A glutamate at the start of a short helix marked the site, its charged side chain lying beside a patch of leucines and an isoleucine. It belonged to the target, a helix-turn-helix conjugative transposon-like domain-containing protein from Negativicutes. The binder was a nanobody, numbered here sequentially rather than by an antibody scheme.

Target sequence: MRKKENAKLRKSKWKRSLLPHEVILAAVRGEEPALRQVLTYYERYITRLASKELYDRYGNLYTCVDHELKTELQNKLIAGVLKFRTM

Starting nanobody: EVQLVESGGGVVQPGGSLRLSCAASGFTFSDYRMHWVRQAPGKGPEWVSSIFSLSSYKLYADSVKGRFTISRDNSKNTLYLQMNSLRPEDTALYYCARTPPYSGGRGDDPRYFDYSSQGTLVTVSS

All structures and binding outcomes described here came from computational prediction, and none was measured.

In the starting model, that glutamate, target Glu32, formed a salt bridge with binder Arg33 and also met binder Phe52, Ser53 and Leu54 in CDR2. The same loop laid Phe52, Leu54 and Tyr57 across the hydrophobic patch, while Gly105 and Arg106 in CDR3 hydrogen-bonded to the target's backbone. Each step mutated the current lead, initially this design.

The first step changed binder Ser53 to Arg. The serine had hydrogen-bonded to target Glu32 through both its backbone and its hydroxyl. Predicted affinity decreased sharply, and the mutation was dropped. No reliable pose emerged, so the reason could only be inferred: despite its complementary charge, arginine was probably too large to sit so close to the glutamate.

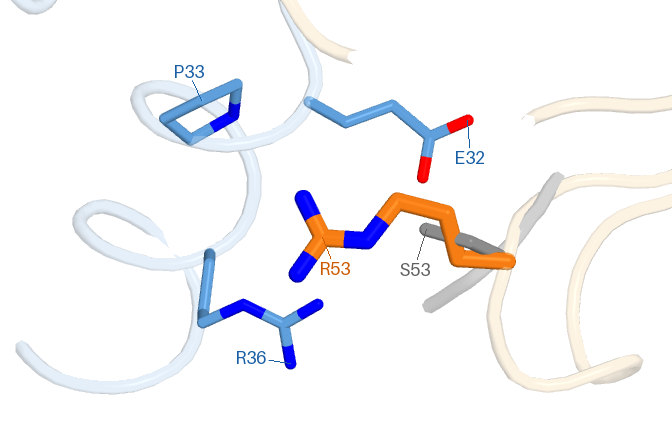
Ser53 to Arg, laid onto the earlier pose, with the old side chain gray, the new one orange, and target Glu32, Pro33 and Arg36 blue. Here and below, any dashes link polar atoms that lie close in one sampled model; a bond that most other predictions lack is treated as absent in the text.

Next came binder Tyr102 to Asn, replacing a CDR3 ring that rested against target Pro33. The mutation was predicted to be harmless but no improvement, and the current lead stood. Asparagine only grazed target Glu31, which suggested that the contact with the proline had been worth little.

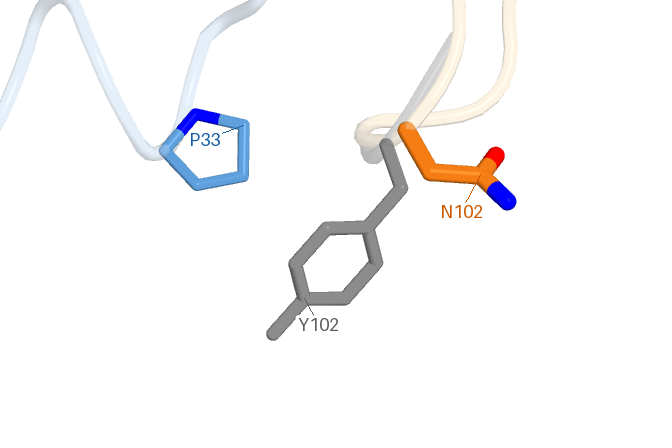
Tyr102 to Asn, beside target Pro33.

Binder Pro101 to Val altered the neighbouring residue, which had only brushed target Glu32 and Pro33. The calculation favored it, and the variant became the current lead. Val101 packed against Glu32 and made a main-chain hydrogen bond with it, although binder Ser53 lost its side-chain bond to Glu32 and binder Tyr102 eased off Pro33. Unlike proline, valine has an amide hydrogen and a less constrained backbone, and either could have allowed the new bond.

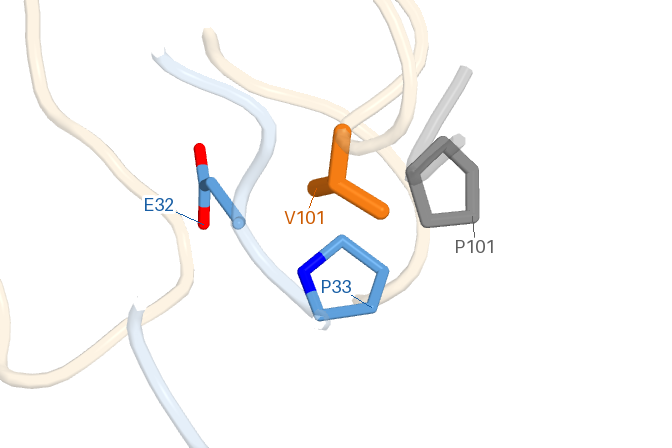
Pro101 to Val, with target Glu32 and Pro33.

In that background, binder Ser53 to Val changed a residue that now held target Glu32 through its backbone alone. Predicted affinity hardly moved, so serine stayed. Valine kept the same backbone bond; apparently the hydroxyl was dispensable, and a small branched side chain could fit.

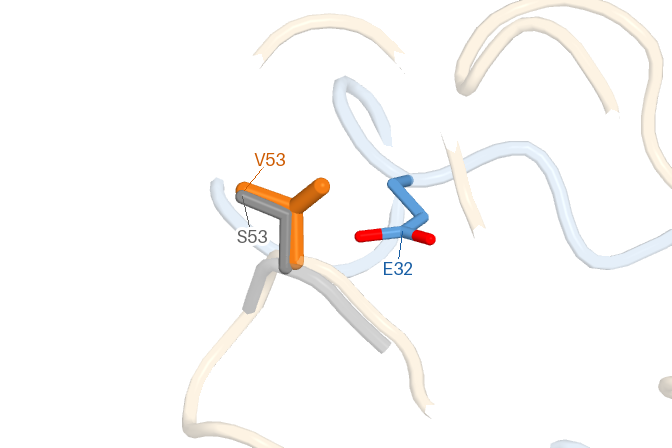
Ser53 to Val, next to target Glu32.

The following step was binder Tyr102 to Pro, where the tyrosine by now only skimmed target Glu31 and Pro33. This was expected to hurt badly and was discarded. Proline itself scarcely reached Pro33, and although binder Val101 gained packing there, the main-chain bonds from Val101 to target Glu32 and from binder Gly105 to target Arg29 both disappeared. Since asparagine had been tolerated here, the likely cause was proline's rigid backbone reshaping CDR3.

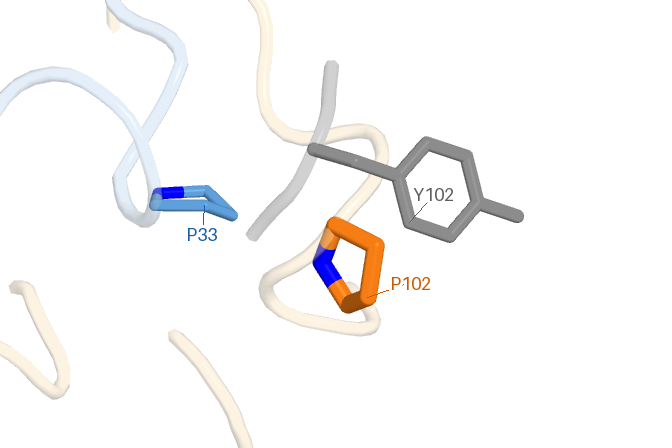
Tyr102 to Pro, near target Pro33.

Back in CDR2, binder Ser55 to Thr added a methyl group to a residue that hydrogen-bonded to target Gln74 and Asn75. Predicted affinity increased, and Thr55 joined Val101 in the current lead. Threonine kept the bond to Asn75 and exchanged the one to Gln74 for packing. It probably suited this polar stretch of helix by covering more surface while still offering a hydroxyl.

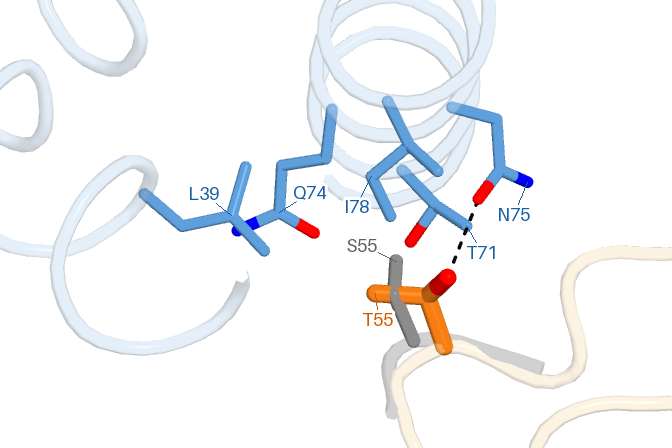
Ser55 to Thr, among target Leu39, Thr71, Gln74, Asn75 and Ile78.

Binder Arg33 to Tyr replaced the side chain that lay against target Glu32, formed the salt bridge with it and hydrogen-bonded to the backbone of target Gly30. The calculation strongly disfavored the mutation, and arginine was retained. The variant could not be placed with confidence. A neutral phenol cannot form a salt bridge, and presumably could not span both partners as the guanidinium group had.

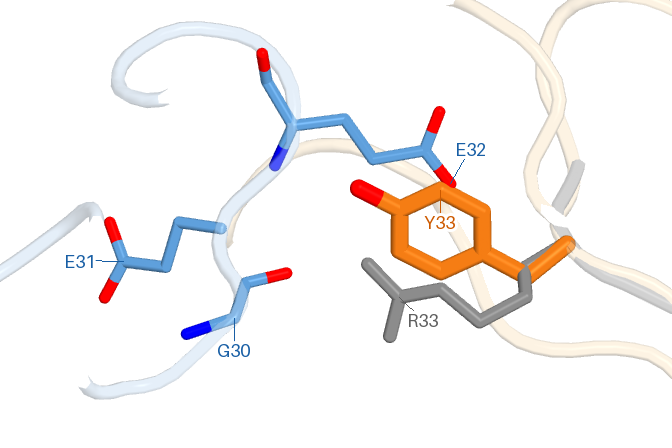
Arg33 to Tyr, laid onto the earlier pose, with target Gly30, Glu31 and Glu32.

Binder Ser103 to Tyr put a large ring where serine had made only glancing contact with target Gly30 and Glu31. It was expected to make little difference and was not carried forward. Tyrosine touched the same residues just as lightly, as though this position faced mostly into solvent.

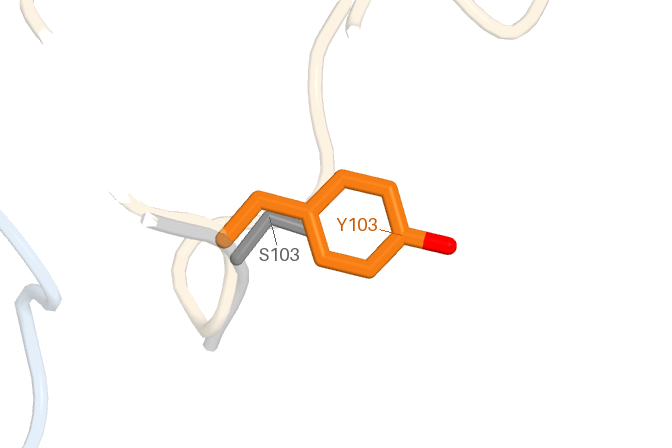
Ser103 to Tyr, with no target residue close enough to be drawn.

With binder Tyr57 to Leu, an aliphatic side chain replaced a ring lying across target Asn75, Ile78, Ala79 and Leu82. The mutation was predicted to be very harmful, and the current lead was unchanged. Leucine reached only Asn75 and Ile78. Binder Leu54 also slid off target Leu35, Leu39 and Ile78 toward Pro33, while binder Thr55 met Leu39. The ring therefore seemed both to cover the helix and to keep the rest of CDR2 seated.

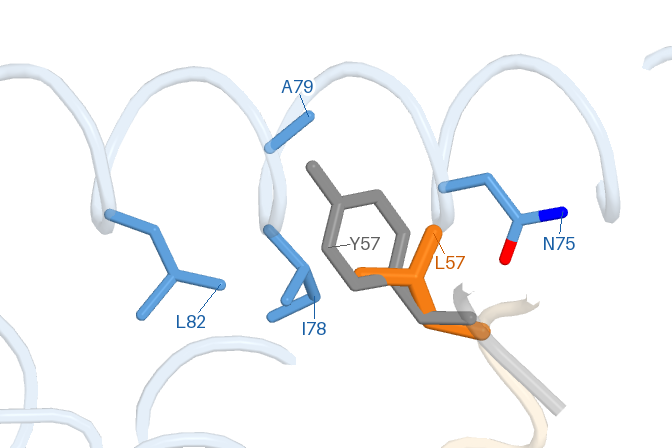
Tyr57 to Leu, against target Asn75, Ile78, Ala79 and Leu82.

The next step combined binder Thr55 to Ile with Val101 to Arg. Threonine had contacted target Gln74 and Asn75, and valine had packed against target Glu32 and bonded to its backbone. Together the mutations lowered predicted affinity, and neither was kept. Arg101 preserved valine's contacts, but Ile55 moved onto target Leu35, Arg36, Leu39 and Ile78. Binder Leu54 gave up Leu35 and Leu39 for Pro33, binder Phe52 lost target Leu82, and binder Ser53 regained its side-chain bond to Glu32. Isoleucine may have competed with Leu54 for the hydrophobic patch, though neither mutation was tested alone.

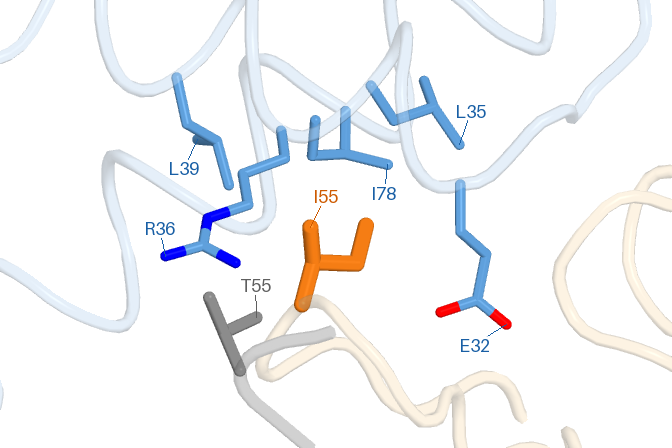
Thr55 to Ile, with the old binder laid onto the new pose, beside target Glu32, Leu35, Arg36, Leu39 and Ile78.

Binder Leu54 to Lys changed a residue that nestled among target Glu32, Leu35, Arg36, Leu39 and Ile78, its backbone bonded to Glu32. Predicted affinity fell steeply, so leucine remained. There was no trustworthy pose to inspect, but burying a positive charge among hydrophobic side chains, next to an arginine, would probably be costly.

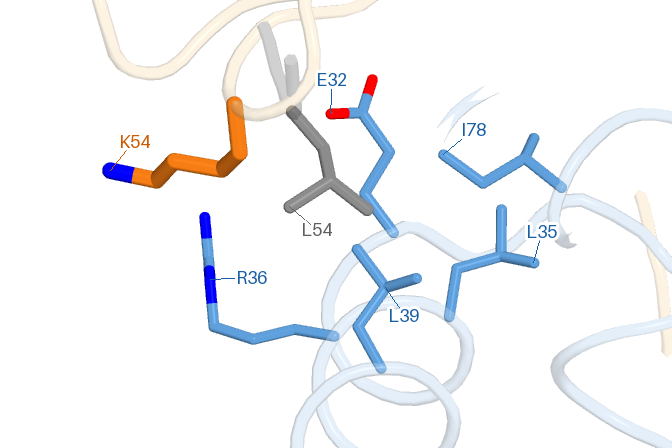
Leu54 to Lys, laid onto the earlier pose, among target Glu32, Leu35, Arg36, Leu39 and Ile78.

Binder Tyr57 to Val revisited the ring covering target Asn75, Ile78, Ala79 and Leu82. It was disfavored by the calculation and set aside. Like leucine, valine lost Ala79 and Leu82, and binder Leu54 again left its hydrophobic partners for target Pro33, while binder Thr55 picked up target Arg36 and Leu39. This pointed again to a need for the ring's reach, although the contacts did not clearly explain why valine cost less than leucine.

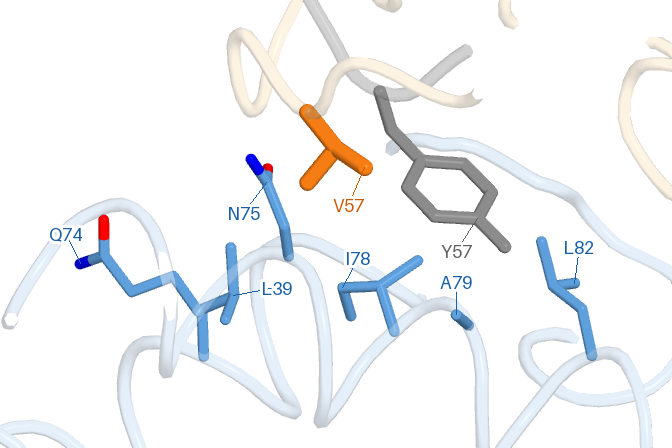
Tyr57 to Val, with target Leu39, Gln74, Asn75, Ile78, Ala79 and Leu82.

Binder Ser53 to Val then returned, paired with Ser103 to Lys. Ser53 had bonded to target Glu32 through its backbone, and Ser103 had grazed target Gly30 and Glu31. The pair was predicted to be helpful, and both entered the current lead. Val53 kept the backbone bond, Lys103 just brushed Glu31, and binder Leu54 stopped packing against Glu32, none of which accounted for the gain. Lysine might have been attracted to the nearby glutamates, but it was never tried alone, and valine's neutral result had come in an earlier background, so the credit belonged to the pair.

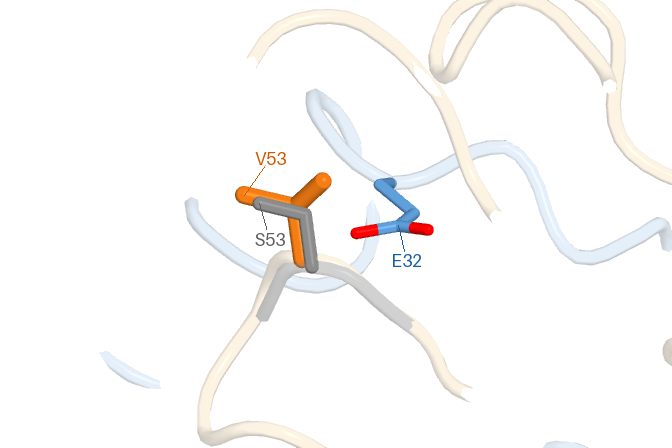
Ser53 to Val, beside target Glu32.

Binder Thr55 to Ser removed the methyl group from a residue that leaned on target Gln74 and hydrogen-bonded to Asn75. The reversion was expected to hurt, and threonine stayed. Serine held on to Asn75 but lost the packing against Gln74, supporting the idea that the methyl group made a useful contact.

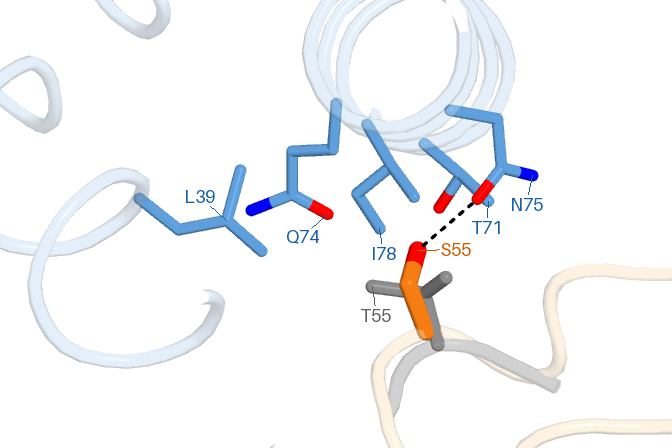
Thr55 to Ser, among target Leu39, Thr71, Gln74, Asn75 and Ile78.

Another step joined binder Phe52 to Thr with Lys103 to His. The phenylalanine had packed against target Glu32, Leu35 and Leu82, whereas the lysine scarcely met target Glu31. Predicted affinity decreased greatly, and both mutations were dropped. No dependable pose was found. Losing a ring that bridged the target's helices seemed the likelier cause, given how peripheral position 103 was, but the effects could not be separated.

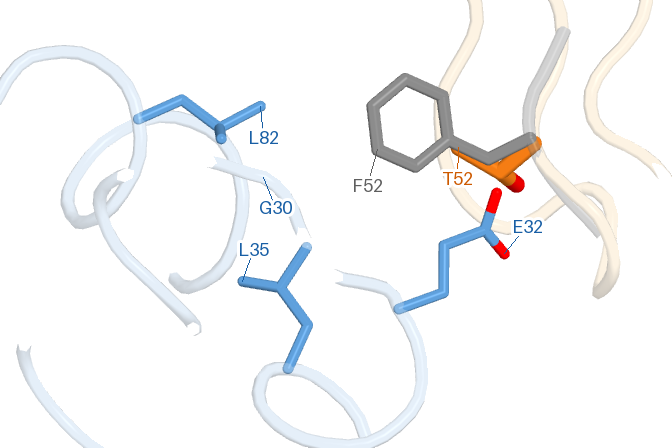
Phe52 to Thr, laid onto the earlier pose, with target Gly30, Glu32, Leu35 and Leu82.

Binder Leu54 to Lys was then combined with Tyr57 to Trp. Leucine had bonded through its backbone to target Glu32 and packed against Leu35, Arg36, Leu39 and Ile78, while tyrosine covered target Asn75, Ile78, Ala79 and Leu82. The calculation heavily disfavored the combination, leaving the current lead in place. Again the binder could not be positioned reliably. Lysine alone had done much the same, so little could be concluded about tryptophan.

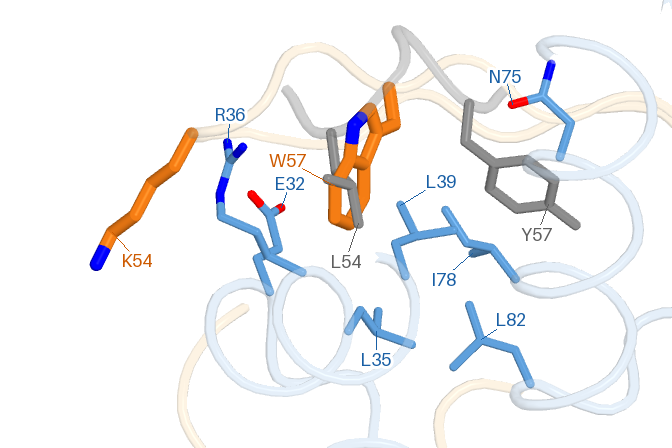
Tyr57 to Trp and Leu54 to Lys, with target Glu32, Leu35, Arg36, Leu39, Asn75, Ile78 and Leu82.

Binder Tyr102 to Phe took the hydroxyl from a ring in light contact with target Glu31 and Pro33. Predicted affinity was essentially unchanged, and tyrosine was kept. Phenylalanine made the same faint contacts, so the hydroxyl appeared to contribute little.

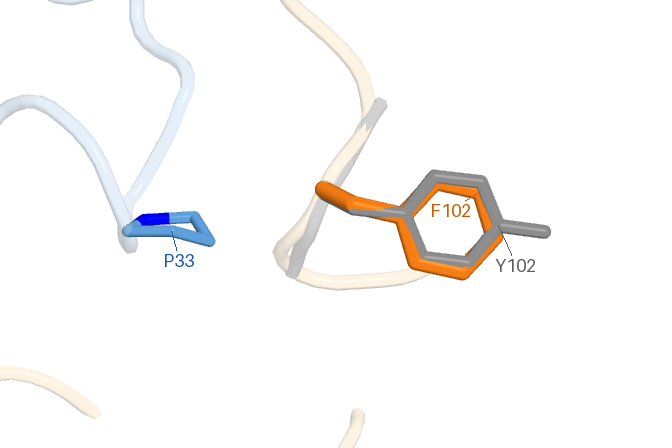
Tyr102 to Phe, near target Pro33.

The best design thus carried Ser53 to Val, Ser55 to Thr, Pro101 to Val and Ser103 to Lys. The calculation favored it over the start by a wide margin, with moderate confidence in its modelled interface.

Final nanobody: EVQLVESGGGVVQPGGSLRLSCAASGFTFSDYRMHWVRQAPGKGPEWVSSIFVLTSYKLYADSVKGRFTISRDNSKNTLYLQMNSLRPEDTALYYCARTPVYKGGRGDDPRYFDYSSQGTLVTVSS

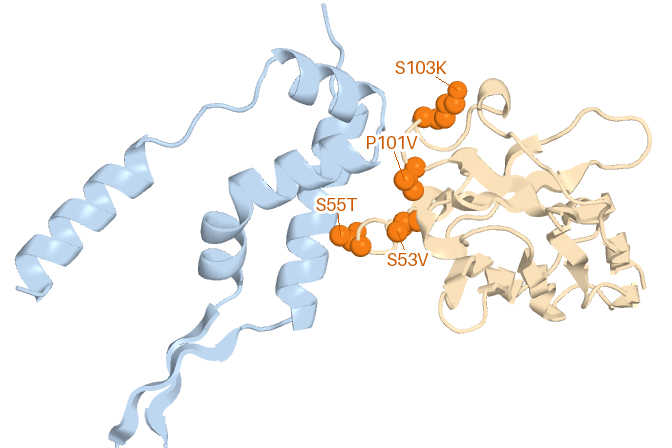
The whole final complex, with the target pale blue, the binder pale orange and the side chains that differ from the start as orange spheres.

Overall, the predictions favored a binder that surrounded target Glu32 and covered the hydrophobic patch of Leu35, Leu39, Ile78 and Leu82 beside it. Around the glutamate, that meant binder Arg33 for the salt bridge and backbone hydrogen bonds from positions 53, 54 and 101, with a small residue at 53 and valine preferred to proline at 101. Over the patch, it meant a hydrophobic Leu54, the broad ring of Tyr57 and probably that of Phe52, with Thr55 offering both a hydroxyl and a methyl group at the polar rim.

Binder positions 102 and 103 tolerated more variety, and lysine at 103 was favored in company with Val53. The predictions argued against losing Arg33, or placing arginine at 53, lysine at 54, a smaller aliphatic residue at 57 or proline at 102, and more tentatively against isoleucine at 55 and threonine at 52.